# Redesigning a nanobody against a CUB domain-containing protein

The target is a CUB domain-containing protein from Ixodidae.

Target sequence: MEFITTPRFPDDYPPNTDCVWIIEPDVWGTQVKLNFSSFSLEDNCSVDWLDVKSGSNGLAPSVNHYCGQRNPSTLIGTAFMLIFHSDSVGSAKGFNISISAVGLGE

Starting nanobody (VHH), numbered sequentially along the chain: QVQLQESGGGLVQPGGSLRLSCAASGSVSNINIMGWYRQAPGKQRELVAAITIKGSTYYADSVKGRFTISRDNAKNTVYLQMNSLKPEDTAVYYCTAQEKYHTGPYWGQGTQVTVSS

Predicted complex (target, then binder):
């Protein structure tokens, strides 16, 4: 099981931070599962946010824009791209996302 | 730690081309993603393109079809070929590198790209 977090997690994330992750399965033909075990960003969704795009390419991917204190539901897909941004003010605990593979027939 | 050295910026006319390079040195064995952000005056930094060690790529919608990112893993170097440049591409371009499970991204010093007639 692998994890990604905001910087300093579980301490509040730093200001003016940009991170990008691309999550792909190790085994061709499998999916990845993202489970948000913790999620807390500053409430202003225009300044602190996490975008989650389905797929590893830019062709019309699904986009979910997450912010605030609402814990996202578990996501399952063939690949994900995550983009985190924080501005100069406001902070929160950030997020911890567990990453696991979902095999064929699972 | 990782150091990023950028090159290739400059002044170019609309429709022209530039090729940016960024070489990583230092503790490079754990770098998973390399890429480019840009920041125009008065705007937030935006992700332009990214490439993983496996070769998967991402492009911002504003540059698709015009920009191509590539990577030489043996040299830990990322390239951004910028074609059909427009005035709105004018910005400081920053190389970035990120480790899997990293505690923070690494940034280059930035290179200016100016597109004007």

All structures and binding changes described here are computed predictions, not experimental observations.

## Step 1: N32Y

N32, in the binder's CDR1, only grazes target I22 and is replaced by tyrosine. The modelled interaction gets stronger, and this variant becomes the current lead.

Y32 hydrogen-bonds to target E24, and binder T52 now also packs against and hydrogen-bonds to that glutamate. The longer side chain probably brings a donor within reach of the carboxylate.

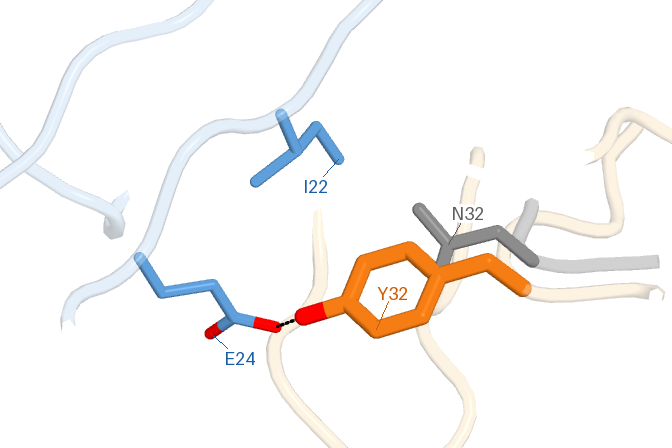
N32Y beside target I22 and E24, with the old side chain gray, the new one orange and target residues blue. Throughout, dashed lines are the polar contacts of just the one model drawn; some don't hold up in repeat predictions, and the text doesn't count them.

## Step 2: K100E+T103S

In the current lead's CDR3, K100 forms a salt bridge with target D26 and T103 rests on target P7. Replacing both is predicted to be advantageous, and the pair is kept.

The binder shifts: E100 packs against target M1, while S103 has no steady partner. Binder Y32 leaves E24 to lie against target M1 and W21 and hydrogen-bond to the I22 backbone. This rearrangement may explain the gain, but neither replacement can be credited alone.

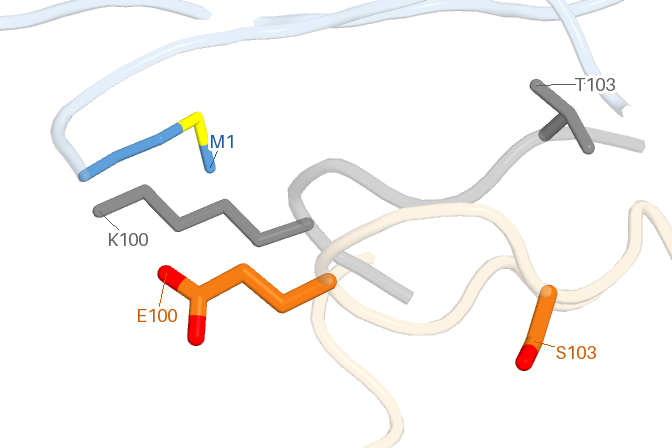
K100E+T103S near target M1, with the old binder superimposed on the new pose.

## Step 3: A50G+T52Q+S56P

In CDR2, A50 lightly touches target V20, T52 packs against target I22, and S56 hydrogen-bonds to target E24. The combination brings a large predicted loss and is dropped.

The variant cannot be placed confidently on the target. Proline lacks serine's hydroxyl, and both proline and glycine change backbone preferences, so the loop may lose its shape along with a bond to E24.

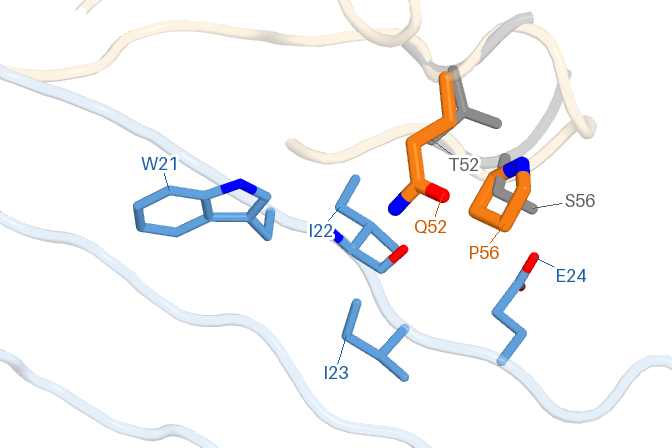
T52Q and S56P, overlaid on the earlier pose, with target W21, I22, I23 and E24.

## Step 4: T52S+T57S

Binder T52 packs against target I22, which binder T57 only brushes. Each loses a methyl group. The result is a much poorer predicted binder, so the current lead stays.

S52 still meets I22 and adds a hydrogen bond to target E24; S57 has no stable contact. Some packing is gained elsewhere, but binder Y32 and E100 lose theirs on target M1, and Y32 also leaves W21. These mixed changes do not readily explain so large a loss.

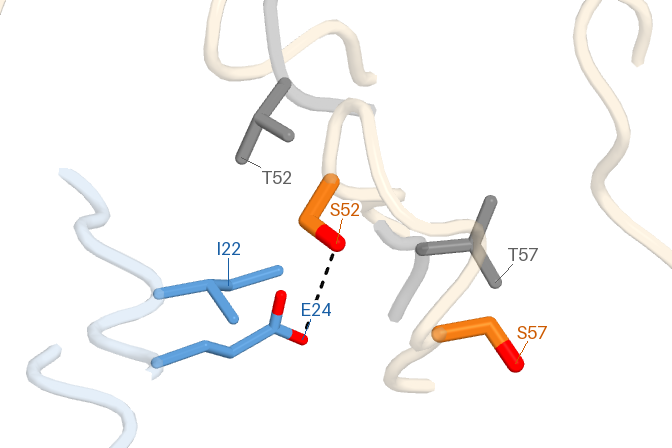
T52S+T57S with target I22 and E24.

## Step 5: K54R+H102S

Binder K54 forms a salt bridge with target D26, while H102 skims target F3, T5, R8 and F9. With both replaced, the modelled interaction gets much weaker, and the pair is discarded.

No reliable pose emerges. Arginine preserves the positive charge, though with a different shape and reach, and the responsibility could lie with either replacement.

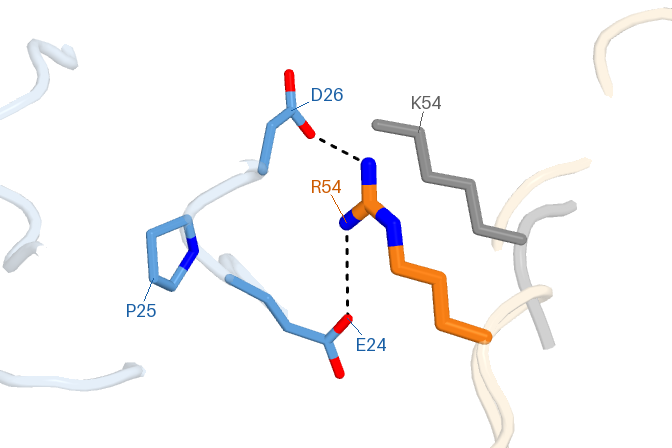
K54R beside target E24, P25 and D26.

## Step 6: I33V+K54R+P105Y

Binder I33 lies against target V20 and I22, K54 pairs with target D26, and P105 sits on target T17 and C19. This set is predicted to be severely damaging and is not kept.

The binding position becomes uncertain. Valine may cover the hydrophobic patch less fully, and exchanging a rigid proline for a bulky tyrosine may reshape CDR3.

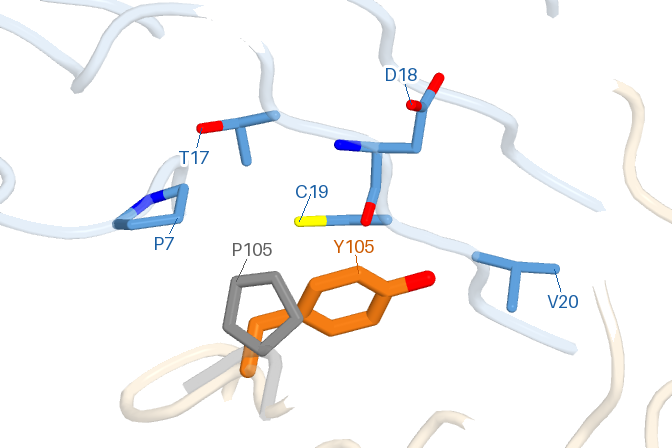
P105Y, overlaid on the earlier pose, with target P7 and T17 through V20.

## Step 7: T52S+H102S

Serines replace binder T52, which rests on target I22, and H102, which lies loosely by target F3, T5, R8 and F9. A large predicted loss follows, leaving the current lead unchanged.

There is no trustworthy pose from which to read a cause. Trimming both loops at once might remove support that this arrangement needs.

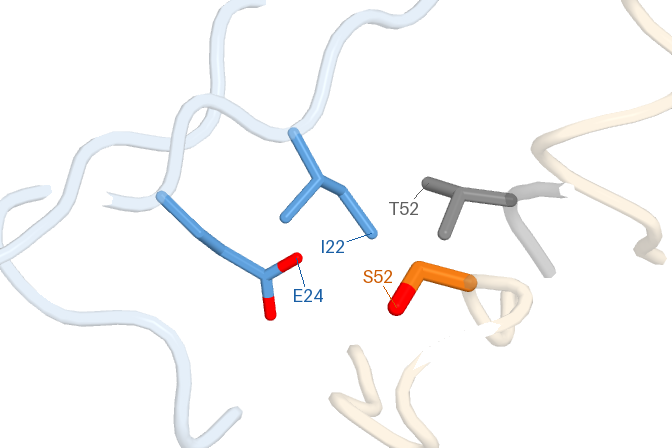
T52S next to target I22 and E24.

## Step 8: G104N

Binder G104, in marginal contact with target P7, acquires an amide side chain. The modelled interaction gets weaker, and the current lead stands.

N104 makes no firmer contact with P7. Binder Y101 gains packing on target I4, I23 and I99, but Y32 and E100 lose target M1, and Q98 loses target C19. The effect seems indirect: replacing a flexible glycine may rearrange the loop, with a result that depends on its neighbours.

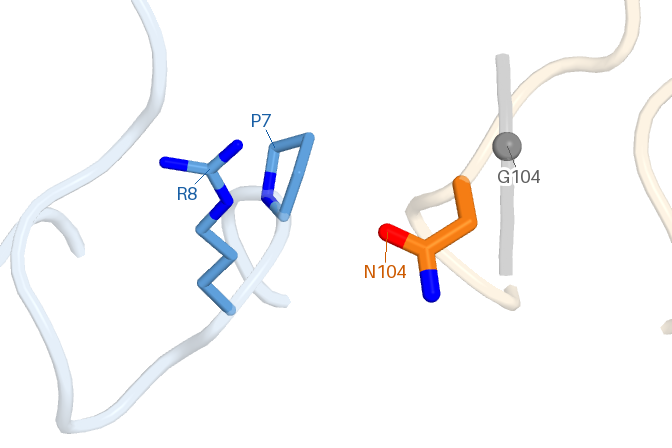
G104N near target P7 and R8.

## Step 9: Y101F+P105D

Binder Y101 hydrogen-bonds to the backbone of target E2 and packs against F3; binder P105 covers target T17 and C19. The variant is a far poorer predicted binder and is set aside.

In a shifted pose, F101 contacts target E2, I4 and I99, while D105 finds no steady partner. Binder Y32 trades target M1, W21 and I22 for E24. Losing the tyrosine's hydrogen bond or the proline's packing could be costly, as could adding negative charge near an acidic surface.

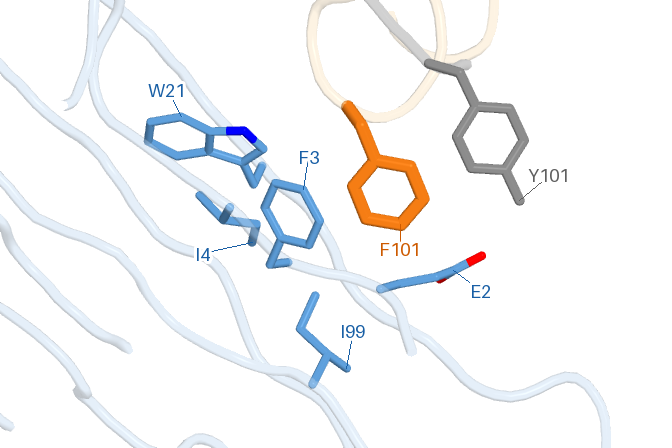
Y101F among target E2, F3, I4, W21 and I99, with the old binder superimposed on the new pose.

## Step 10: Y32F+G104R

Binder Y32 packs against target M1 and W21 and hydrogen-bonds to the I22 backbone, while G104 just reaches target P7. The predicted loss is large, and neither replacement is retained.

No dependable placement is found. Phenylalanine keeps the ring but lacks the hydrogen-bonding hydroxyl, and arginine may be hard to fit where glycine was. The two effects cannot be separated.

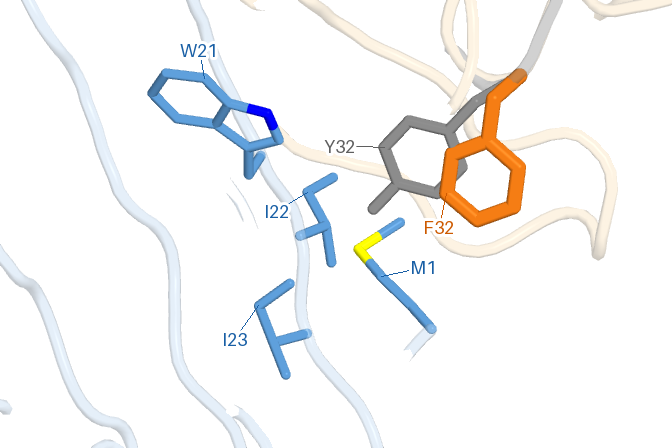
Y32F, overlaid on the earlier pose, with target M1, W21, I22 and I23.

## Step 11: I33Y+T52I+K54S

Binder I33 contacts target V20 and I22, T52 also touches I22, and K54 pairs with target D26. The modelled interaction becomes far weaker, so the current lead remains.

The pose is too uncertain to interpret. Tyrosine may crowd the hydrophobic patch, isoleucine removes a hydroxyl near target E24, and serine cannot form the salt bridge.

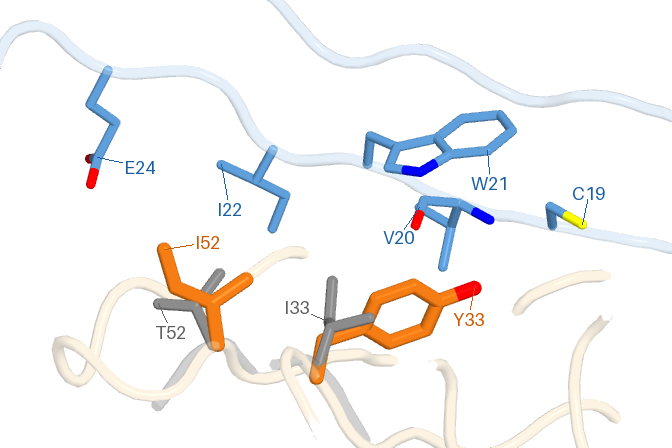
I33Y and T52I, overlaid on the earlier pose, with target C19 through I22 and E24.

## Step 12: T52I+S56H

Binder T52 sits against target I22, and binder S56 hydrogen-bonds to target E24. Enlarging both is predicted to be highly damaging, and the variant is dropped.

The complex has no well-defined arrangement. Plausibly, CDR2 approaches this part of the target too closely for larger groups, whereas small hydroxyl side chains can both fit and donate to E24.

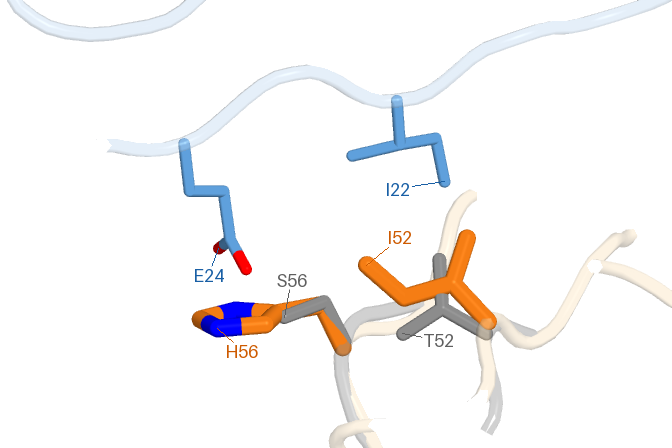
T52I+S56H, overlaid on the earlier pose, with target I22 and E24.

## Step 13: Q98N

Q98, in CDR3, packs against target C19 and hydrogen-bonds to the V20 backbone. Asparagine offers the same amide on a chain one methylene shorter. This produces a large predicted loss, so glutamine stays.

N98 hardly reaches V20. The pose shifts, with binder Y32 moving from target M1, W21 and I22 to E24. As a lone replacement, this points to the importance of length: the backbone of a target strand probably cannot move to meet a shorter side chain.

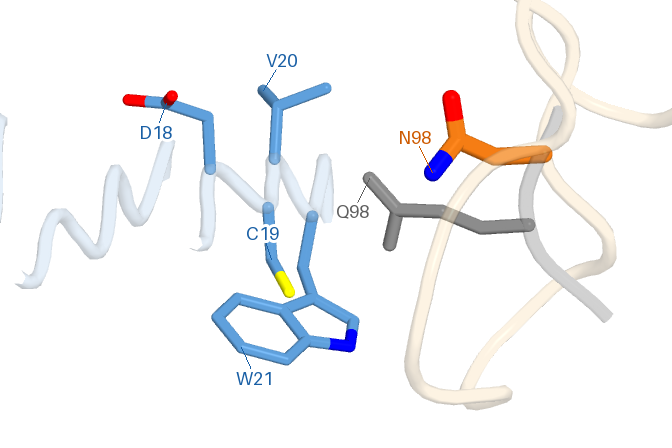
Q98N beside target D18, C19, V20 and W21.

## Step 14: I33L+Q98L

Leucines replace binder I33, which covers target V20 and I22, and Q98, which meets target C19 and the V20 backbone. The variant is a much poorer predicted binder and is not carried forward.

Its placement is unreliable. L98 cannot make glutamine's side-chain hydrogen bond, consistent with a need for a long polar residue here. The altered branching at 33 may also contribute.

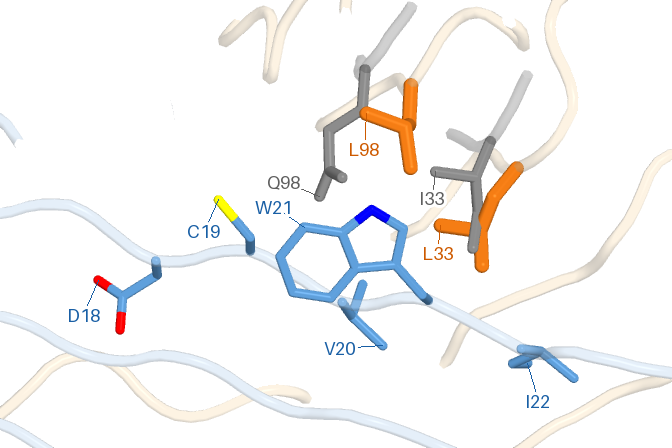
I33L+Q98L along target D18 through I22.

## Step 15: T57S+H102S+G104N

These binder residues make only glancing contacts: T57 with target I22, H102 with target F3, T5, R8 and F9, and G104 with target P7. Together the replacements give a predicted gain, and the variant becomes the current lead.

The pose shifts, and the S102 backbone hydrogen-bonds to target W21. S57 only grazes target N57, and N104 has no steady contact. Binder I33 gains target W21, Q44 bonds to the target S46 backbone, and Y32 exchanges target M1, W21 and I22 for E24.

Each replacement has appeared in a losing variant, G104N on its own. Their effects therefore seem to depend on context, perhaps because S102 and N104 together permit a different CDR3 shape.

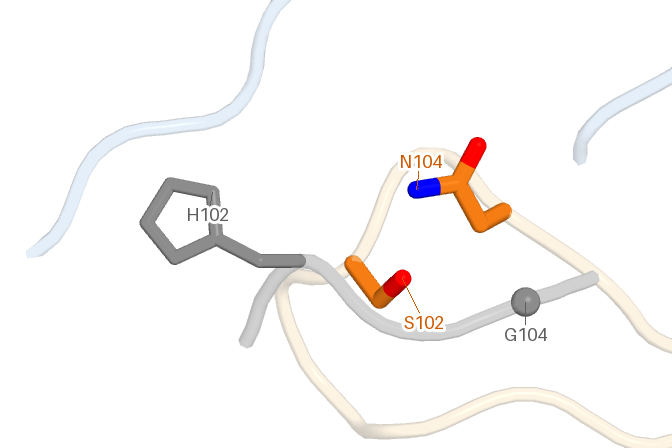
H102S and G104N, with the old binder superimposed on the new pose and no target residue close enough to draw.

## Step 16: S56Y+Y101T

Binder S56 hydrogen-bonds to target E24, and Y101 now nestles among target E2, I4, I23 and I99. The modelled interaction gets much weaker, and the pair is rejected.

No convincing pose results. Threonine is probably too small to fill the largely hydrophobic site occupied by the ring, while tyrosine at 56 may crowd E24.

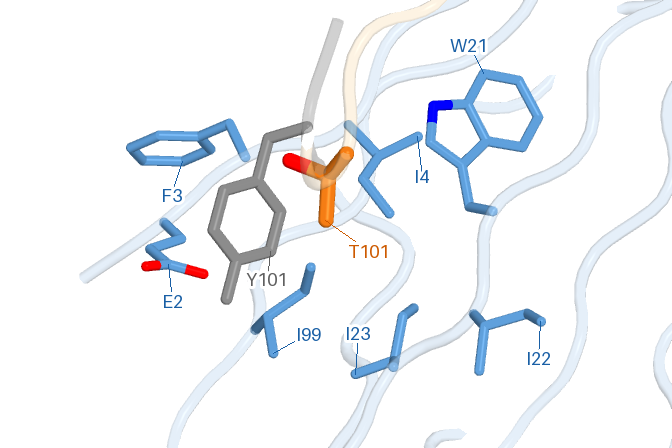
Y101T among target E2, F3, I4, W21, I22, I23 and I99.

## Step 17: Y58H+S103F

Binder Y58 packs against target I22, S56 and M81 and hydrogen-bonds to that serine's backbone. Binder S103 bonds to the target T5 backbone and rests on P7. The predicted loss is large, so the current lead holds.

The new contacts cannot be assigned with confidence. Histidine offers less hydrophobic surface than tyrosine, and phenylalanine may be too large beside P7.

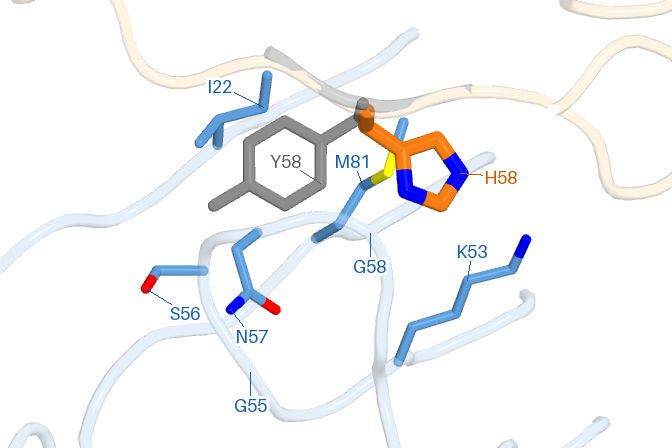
Y58H, overlaid on the earlier pose, with target residues including I22, K53, S56 and M81.

## Step 18: T52S+S103A

Binder T52 now packs against target I22 and E24 and hydrogen-bonds to the latter; S103 contacts target P7 and the T5 backbone. This pair is predicted to be advantageous and joins the current lead.

S52 retains the I22 packing and E24 bond, while A103 keeps P7 but gives up T5. In the framework, Y37 gains a bond to the target D18 backbone, Q44 moves to target N16 and S86, and R45 loses its salt bridge with D18.

Smaller side chains may let the binder settle more favorably. T52S also belongs to two earlier losing pairs, so serine is not shown to be better in itself.

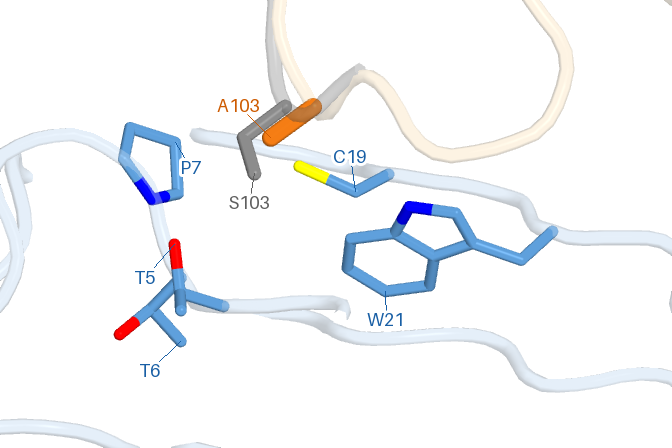
S103A with target T5, T6, P7, C19 and W21.

## Step 19: I33T+S102T

Binder I33 spans target V20, W21 and I22, and the S102 backbone bonds to W21. Threonine at both positions makes a far poorer predicted binder, which is discarded.

The nanobody adopts a different pose, with T33 bonded to the target F9 backbone and T102 lacking a stable contact. A smaller, polar residue at 33 probably undermines the hydrophobic anchor, although branching at 102 could also disturb CDR3.

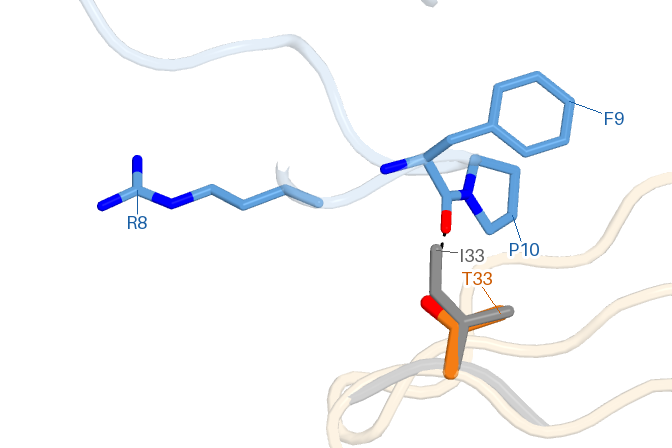
I33T near target R8, F9 and P10, with the old binder superimposed on the new pose.

## The final design: N32Y+T52S+T57S+K100E+H102S+T103A+G104N

The best design comes from step 18. It is a far stronger predicted binder than the starting nanobody, and its interface is modelled with confidence.

Final sequence: QVQLQESGGGLVQPGGSLRLSCAASGSVSNIYIMGWYRQAPGKQRELVAAISIKGSSYYADSVKGRFTISRDNAKNTVYLQMNSLKPEDTAVYYCTAQEEYSANPYWGQGTQVTVSS

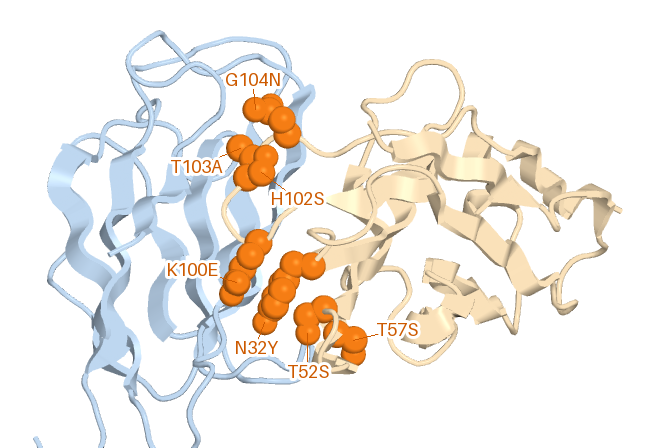
The whole final complex, with the target pale blue, the binder pale orange and side chains that differ from the start as orange spheres.

## What this target wants from a binder

The predictions favor hydrophobic packing and backbone hydrogen bonds along the target strand containing V20, W21 and I22. Binder I33 covers this stretch, Q98 has the length to reach the V20 backbone, and the S102 backbone bonds to W21. Aromatic rings flank this core: binder Y101 against target I4, I23 and I99, and Y58 against target M81 and I83. Framework Y37 and L47 engage target D18.

At the target's acidic loop, the models favor hydrogen-bond donors and a positive charge. Binder Y32 and small hydroxyl residues at 52 and 56 surround target E24, while K54 pairs with target D26. Beside target P7, a small residue at binder position 103 is preferred.

The predictions argue most directly against shortening Q98. They also disfavor variants that alter binder I33, K54, Y58 or Y101, or put bulky groups at 52, 56 or 103, although that evidence comes from combined replacements. Lightly contacting binder positions such as 57, 102 and 104 are best judged together, since replacements found in losing variants can give a predicted gain in another combination.